The surface this binder covered was a largely hydrophobic stretch of helices, bordered by loops and a short piece of strand, on the alkylation response protein AidB-like acyl-CoA dehydrogenase from Acetobacteraceae. Every structure and binding effect described here was computed, not measured.

The target sequence, possibly a single domain of the protein: MDFDLSSEQSMLAETATRWARDHYGALAQYQDAARQPAGFPAAQWGELGELGLLGLPWSEDEGGIGGGPVETMVVAEAFGRTLMPAPWLASVILAGGVARVAATPEQRATLAPGLIDGSARLAFAHGERQSRYDLTDVATTARRDGDGWVLDGAKTAV

The starting design, a 65-residue minibinder: SREEMIELLAEAADLLAEAFRAIEEAIKSDDEDDPETQRHLERARELIRRAAIALVKFQYLEQNS

Predicted complex (target, then binder):
Amino acid sequence: MDFDLSSEQSMLAETATRWARDHYGALAQYQDAARQPAGFPAAQWGELGELGLLGLPWSEDEGGIGGGPVETMVVAEAFGRTLMPAPWLASVILAGGVARVAATPEQRATLAPGLIDGSARLAFAHGERQSRYDLTDVATTARRDGDGWVLDGAKTAV
Amino acid sequence: SREEMIELLAEAADLLAEAFRAIEEAIKSDDEDDPETQRHLERARELIRRAAIALVKFQYLEQNS
């Protein structure tokens, strides 16, 4: 099967590649980022929001760009090349995916605007010490943590 | 299915956690060209690629559920 990127998909890949190269083209930039409280310069999250990259998996009705698997892969490959330390894949795709699977429509409507514009950030707390994990049976909770949210799909049994 | 989506999300979470640990090892070095540093970076890239693939599979299932 012959796959070519659309103009829009190519522009996403180019945008992500350029941003990642500018900020994380060398190991020293990584080491500097790791010294930050968040593990990367906090202003960079807002920059990703301004580029539309935080809204990628969210529908246009929710304020995002309605990106799918192809868009996710092209951005992930661009960020992976430089090992970009801001948690785009973990927060936007993984934690965002957990939210869409587990959250009520009301919870989604509460979370999406801040996630898309970068004023808030999701994190998914997934611990190996949890013996069993079921996103649909365990109350997935969102709690405020500074300028962000933590999804805790854990283990609240006992 | 929903179970498959949950398994893919969990797989991605585990892979990303492992990738972060590999990056933490790599950034301890003073020398970017050190073979051991490069080995940790290569491992991190592979783990992230596998996580992205799992998440892409999740998104495919999400679209078709």
């Amino acid at each position: 099967m012959d796959f070519d990127l659309s103009s829009e998909q190519s522009m996403l890949a180019e945008t992500a590649t350029r941003w990642a190269r500018d900020h994380y083209g060398a190991l020293a930039q990584y080491q500097d980022a790791a010294r930050q409280p968040a593990g990367f310069p906090a202003a960079q999250w807002g920059e990703l929001g301004e580029l539309g990259l935080l809204g990628l998996p969210w529908s246009e009705d929710e304020g995002g760009i309605g990106g799918g698997p192809v868009e996710t892969m092209v951005v992930a490959e661009a960020f992976g090349r430089t090992l970009m330390p801001a948690p785009w894949l973990a927060s936007v795709i993984l934690a965002g995916g957990v939210a869409r699977v587990a959250a009520t429509p009301e919870q989604r409507a509460t979370l999406a605007p801040g996630l898309i514009d970068g004023s808030a950030r999701l994190a998914f707390a997934h611990g190996e010490r949890q013996s069993r994990y079921d996103l649909t049976d365990v109350a997935t909770t969102a709690r405020r943590d500074g300028d962000g949210w933590v999804l805790d799909g854990a283990k609240t049994a006992v | 299915s929903r179970e498959e989506m949950i398994e893919l999300l969990a797989e991605a979470a585990d892979l990303l956690a492992e990738a972060f640990r590999a990056i933490e090892e790599a950034i301890k070095s003073d020398d970017e060209d050190d073979p051991e540093t490069q080995r940790h970076l290569e491992r991190a890239r592979e783990l992230i690629r596998r996580a992205a693939i799992a998440l892409v599979k999740f998104q495919y299932l999400e679209q078709n559920s």

The binder laid two helices across this surface. On the first, L9, A13 and L16 rested on the target helix spanning L89 to V98. On the second, L55 and F58 met the same region, while E62 formed a salt bridge with target R100. The connecting loop reached target L27 and Q31.

## Candidate 1: L55I and F58W

With L55I and F58W, the binder's predicted hold on the target loosened. Binder L55 had lain against target L89, I93 and L94, and isoleucine lost L94. Binder F58 had covered target G97 and V101, whereas tryptophan kept only G97. Binder R2 and L9 also lost contacts there, despite gains elsewhere. Either the branched isoleucine or the bulky indole may have fitted poorly, and neither was kept.

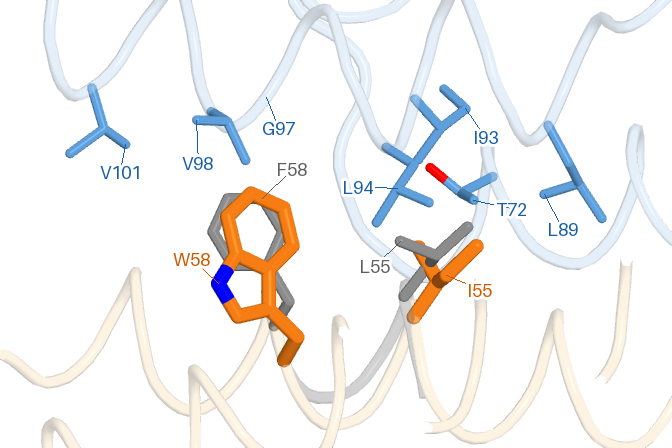
L55I and F58W, with old side chains gray, new ones orange and target residues, including L89, I93, L94, G97 and V101, blue. Only one of the repeated predictions is pictured each time, with dashes for its possible hydrogen bonds; the text goes by what most predictions agree on, which may be fewer bonds.

## Candidate 2: Y60N

For Y60N, the computed call was no real difference. The binder's tyrosine had only grazed target P69. Asparagine settled against it, and binder R49 gained a salt bridge to target E77. These additions brought no evident benefit, so the starting design stood.

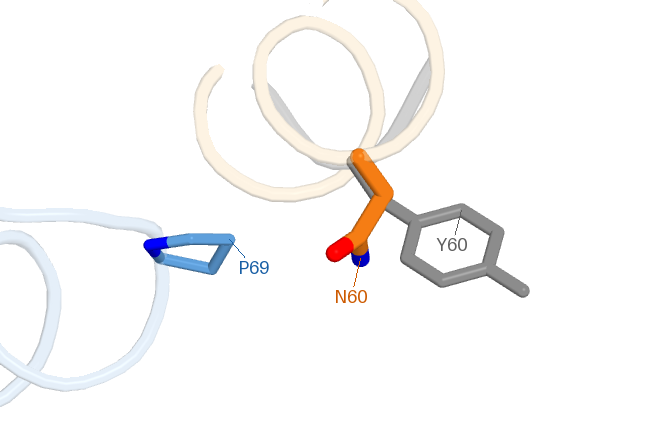
Y60N beside target P69.

## Candidate 3: D14H

Put simply, D14H was predicted to leave the binder sticking much as before. Binder D14 had donated or accepted a hydrogen bond with target H126, while histidine merely brushed target Y133, and binder A13 came away from H126. That bond seemed to contribute little. The substitution was not kept.

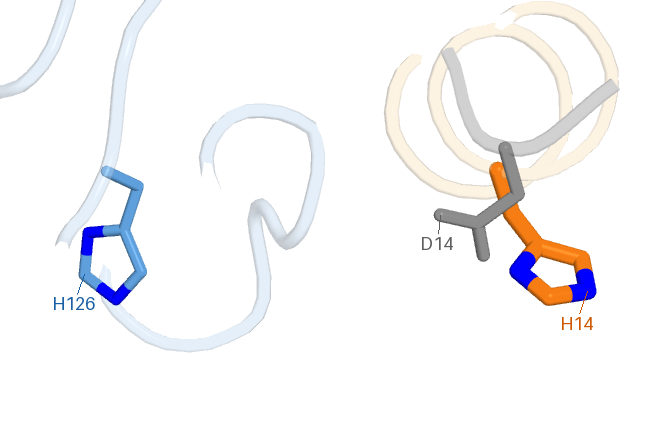
D14H beside target H126.

## Candidate 4: A10I and L41M

The pair A10I and L41M was worth a look, because it improved predicted binding. Binder position 10 traded a glancing contact with target H126 for one with Y133, and methionine lay on target L83 as leucine had. More hydrophobic bulk at 10 or more flexibility at 41 might have helped, but the contacts did not explain the gain. Both were carried forward.

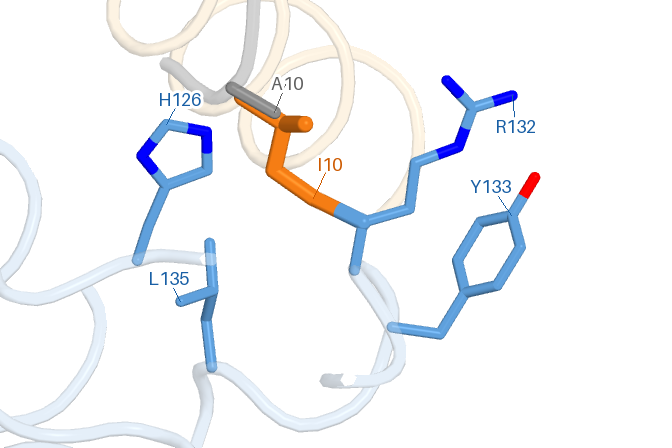
A10I among target H126, R132, Y133 and L135.

## Candidate 5: E3R and V56A

Compared with the best design so far, E3R and V56A produced tighter modelled binding. Neither residue at binder position 3 made lasting contact with the target. At 56, alanine kept target P69 and M73 but gave up T72. Binder I53 now reached target M73, Q59 reached target G68 and R2 leaned on target V101, while binder Q63 left P69. The smaller side chain may have let the helix seat better, though the charge reversal could also have mattered. Both were kept.

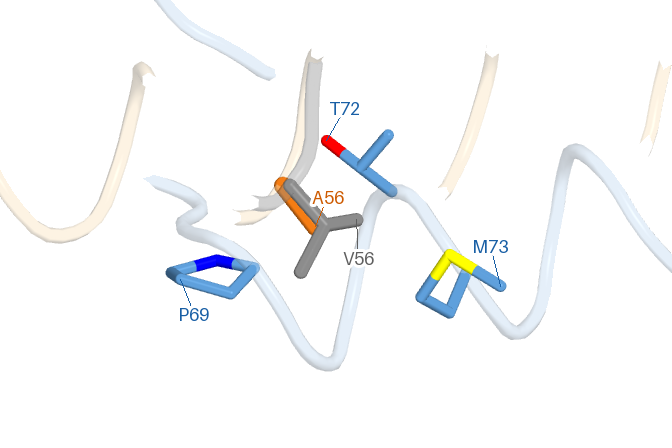
V56A against target P69, T72 and M73.

## Candidate 6: D14N and S29N

The D14N and S29N substitutions left predicted affinity about where it was. Binder N14 lost the hydrogen bond to target H126 and only skimmed Q130. Binder position 29 kept its bond to target Q31, a backbone interaction that need not depend on serine. Neither was adopted.

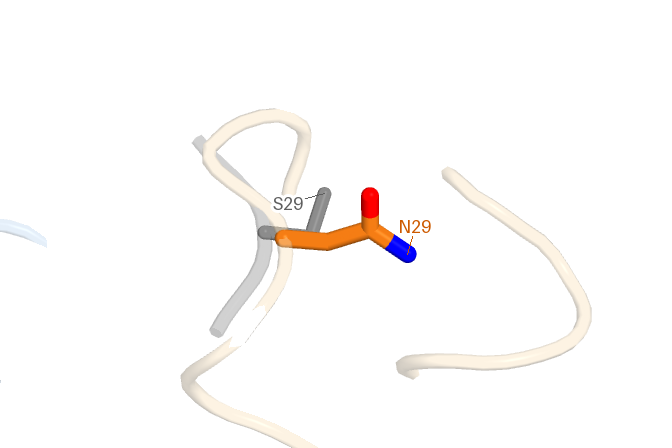
S29N, with no target residue near enough to be drawn.

## Candidate 7: A12V and L55K

With A12V and L55K, the computed hold on the target loosened sharply. Binder A12 had sat at the fringe of target L94, and L55 against L89, I93 and L94. The new binder could not be placed reliably, so its contacts were unknown. Putting a charged lysine into that hydrophobic patch was a likely cause, although crowding by valine could not be excluded. Both were discarded.

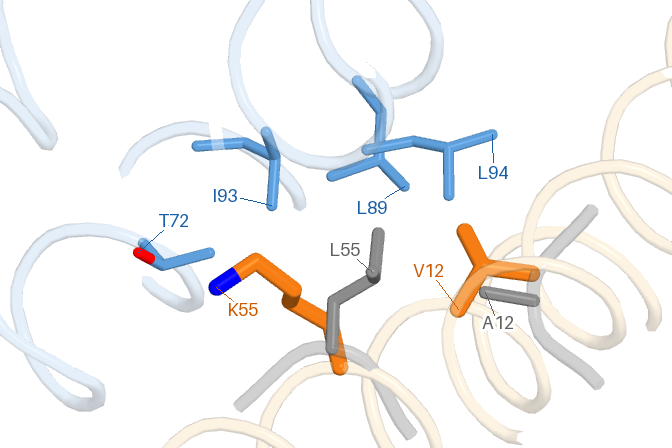
L55K and A12V with target T72, L89, I93 and L94.

## Candidate 8: S29N

For S29N alone, the prediction was no appreciable change. This time the backbone hydrogen bond from binder position 29 to target Q31 gave way to a faint contact. Asparagine had now been neutral with and without the bond, suggesting that little depended on it. Serine stayed.

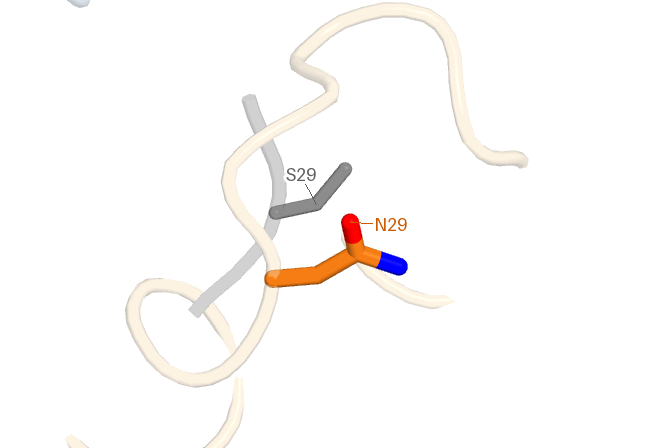
S29N on the binder, with no target residue within drawing distance.

## Candidate 9: R2V

In short, R2V was expected to leave the binder sticking about as well. Binder R2 had leaned on target V101 and hydrogen-bonded to its backbone, whereas the short, nonpolar valine scarcely reached it. These contacts at the start of the helix appeared dispensable, but with nothing gained, arginine remained.

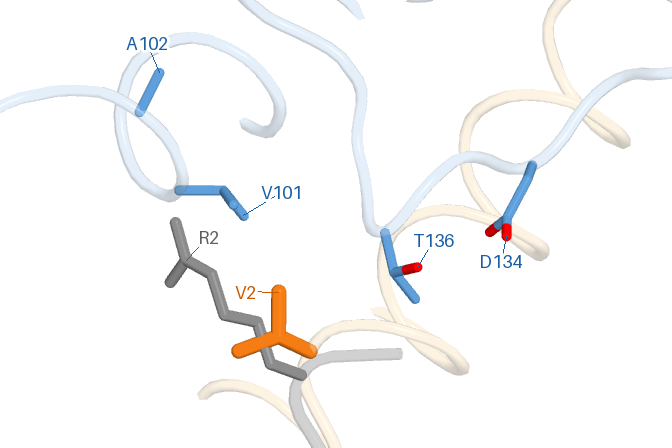
R2V near target V101, A102, D134 and T136.

## Candidate 10: R2Q and A52E

R2Q with A52E deserved a look, because it impaired predicted binding. Binder Q2 stayed against target V101 without the hydrogen bond. At binder position 52, glutamate kept alanine's contact with target M73 and added A76, but brought a negative charge close to target E77. Binder I53 also lost M73. Since R2V had shed the same hydrogen bond harmlessly, repulsion at 52 was the likelier explanation. Neither was kept.

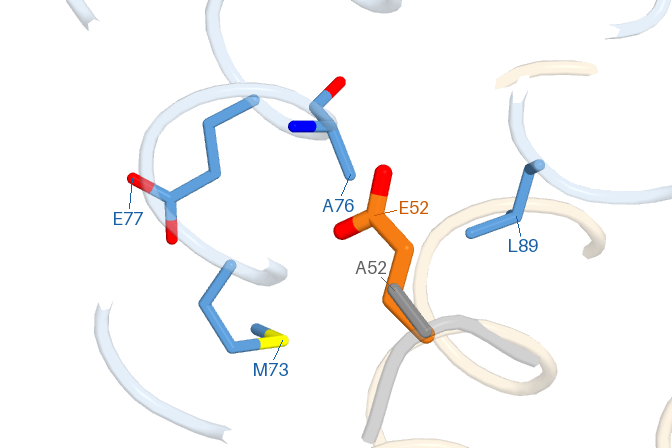
A52E among target M73, A76, E77 and L89.

## Candidate 11: I23M

Set against the best design so far, I23M produced tighter predicted binding. Binder I23, though it had touched target Y30 at the start, had no persistent contact in that design. Methionine reached both Y30 and L83 of the target. Binder I27 gained target Q31 and binder M41 gained target L27, while binder A44 left L83. The longer, unbranched chain probably filled a hydrophobic space that isoleucine could not. Made alone, this substitution could be credited with the gain, and it was carried forward.

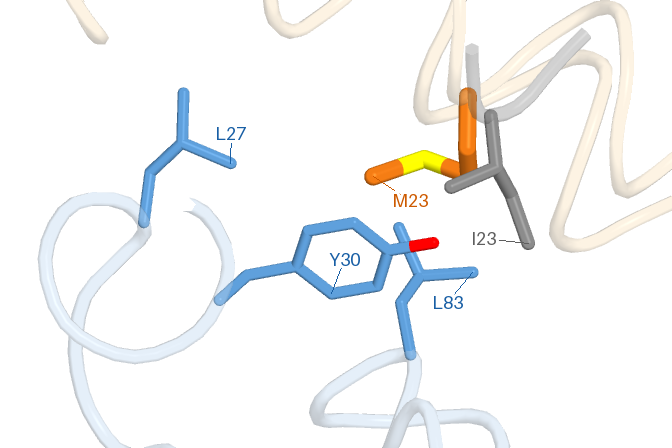
I23M with target L27, Y30 and L83.

## Candidate 12: I10V and D14L

The I10V and D14L substitutions spared computed affinity. By now binder I10 rested on target H126 and L135, and the shorter valine only grazed H126. At binder position 14, leucine replaced the hydrogen bond to H126 with nonpolar contact. A loss at one position may have offset a gain at the other, or both may have mattered little. Neither was adopted.

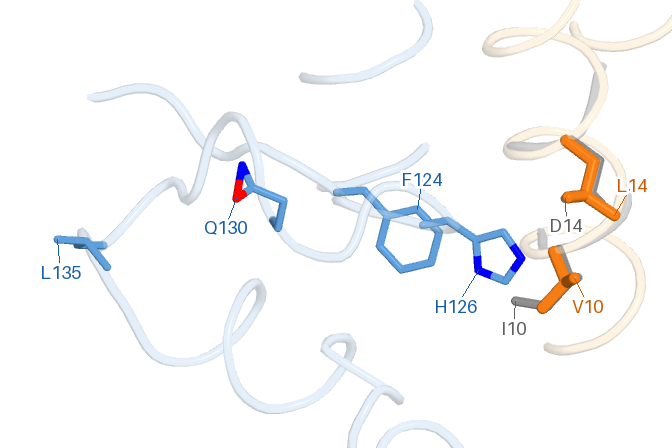
I10V and D14L near target F124, H126, Q130 and L135.

## Candidate 13: E32D

With E32D, the modelled hold on the target was essentially unchanged. Like glutamate, aspartate in the binder's loop lay against target L27 and hydrogen-bonded to its backbone, so the shorter acid apparently did the same job. Glutamate was retained.

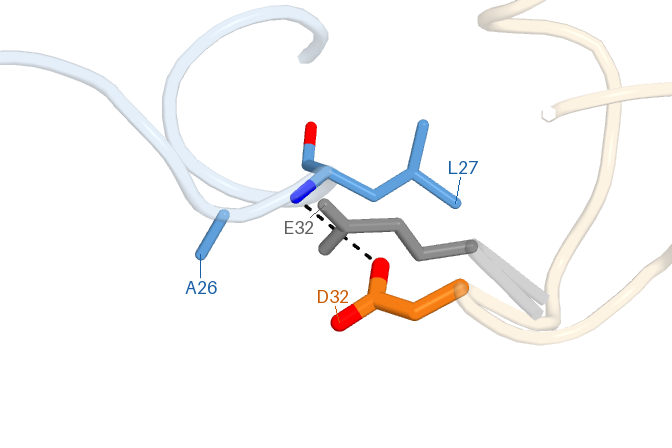
E32D beside target A26 and L27.

## Candidate 14: E32L and M41I

For E32L with M41I, the computed call was no clear difference. Binder L32 still touched target L27 but could not make the side-chain hydrogen bond, and binder I41 kept target L83 while losing L27. Binder M23 lost target Y30 and S29 lost its bond to target Q31, while binder A44 regained L83. This end of the interface seemed to tolerate rearrangement. The pair was not kept.

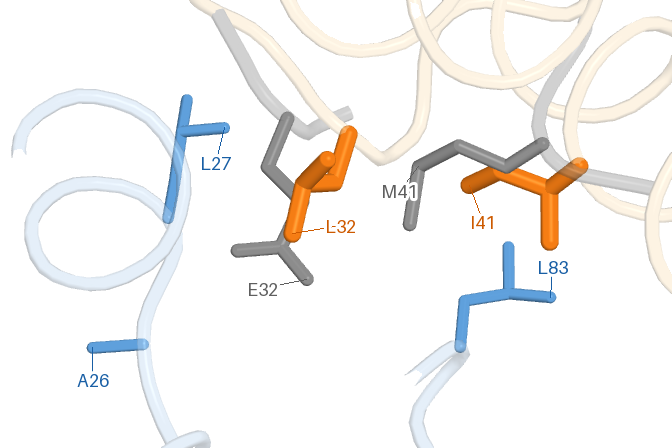
E32L and M41I with target A26, L27 and L83.

## Candidate 15: I48M and L55N

Put simply, I48M and L55N were predicted to make the binder stick far less tightly. Binder I48 had lightly touched target L83 and L89, and methionine settled onto L83. Asparagine at binder position 55 kept target I93 and L94 but lost L89, while binder I53 and A56 came away from target M73 and P69, respectively. A polar amide on that greasy patch was the more plausible cause, though it was not tested alone. Both were dropped.

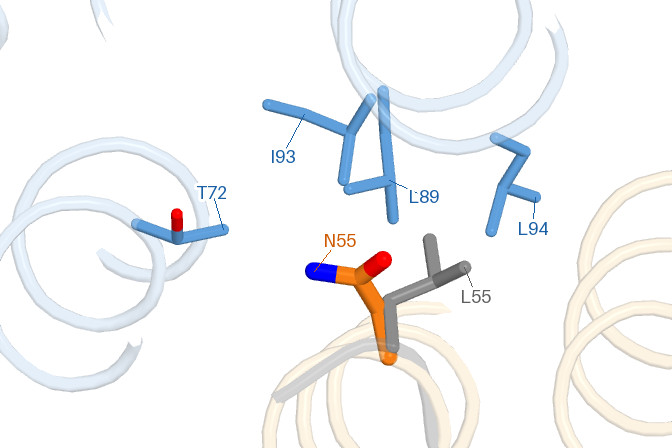
L55N among target T72, L89, I93 and L94.

## Candidate 16: Y60V

Y60V merited a look, because it hardly moved predicted binding. Valine sat against target P69 where the binder's tyrosine had only brushed it, and binder A13 lost target L94. As with asparagine earlier, closer contact with the proline brought no evident reward. Tyrosine stayed.

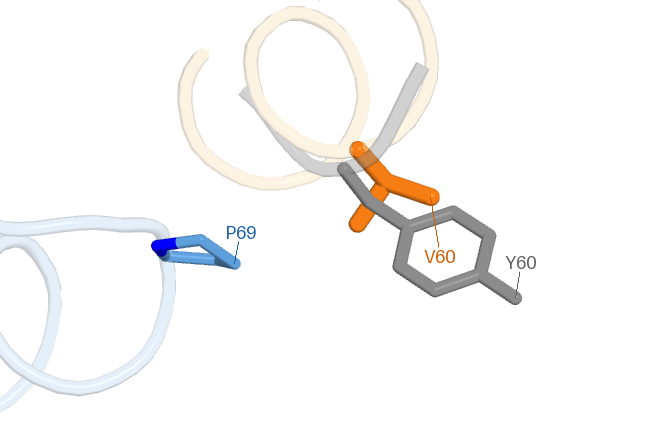
Y60V beside target P69.

## Candidate 17: L55M and F58L

Compared with the best design so far, L55M and F58L produced much looser modelled binding. Binder M55 preserved the contacts with target L89, I93 and L94, but L58 lost G97 and V101 and found no stable partner. On the binder's first helix, R2 lost its bond to target V101, L9 left target G97 and A13 left target L94. This pointed to the missing aromatic ring, which can lie flat over a glycine, although methionine may have contributed. Neither was kept.

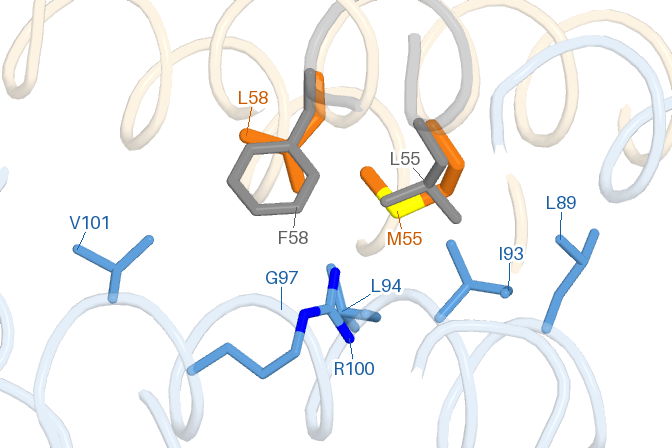
L55M and F58L with target L89, I93, L94, G97, R100 and V101.

## The final design

The best design overall was candidate 11, which carried E3R, A10I, I23M, L41M and V56A. It was predicted to bind far better than the start, with a confidently modelled interface.

Its sequence: SRREMIELLIEAADLLAEAFRAMEEAIKSDDEDDPETQRHMERARELIRRAAIALAKFQYLEQNS

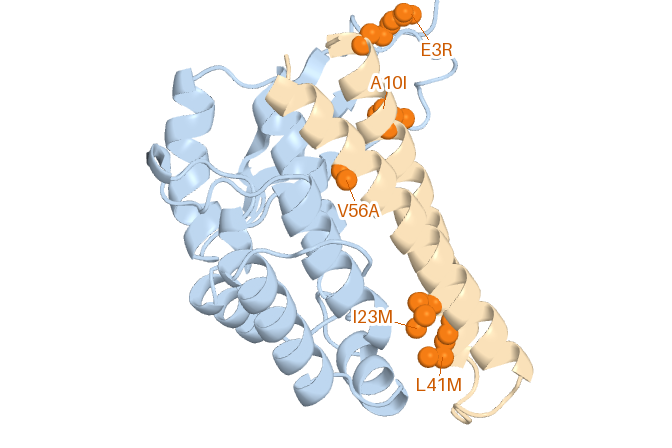
The whole final complex, with the target pale blue, the binder pale orange and side chains that differ from the start as orange spheres.

## What the target wants

The predictions favored a hydrophobic face against the target helix from L89 to V101, with leucine at binder position 55 and phenylalanine at 58, accompanied by the untested L9, A13 and L16. Every candidate that altered 55 or 58 fared worse, though each carried two substitutions. The predictions also favored a long, flexible methionine at binder position 23, reaching target Y30 and L83. Binder I10 with M41, and the small A56 with R3, were supported only as pairs.

Hydrogen bonds from binder positions 2, 14, 29 and 32 appeared expendable, and position 60 accepted quite different side chains. The models argued against charged or polar residues at binder position 55, a larger ring or no ring at 58, and an acid at 52 beside target E77.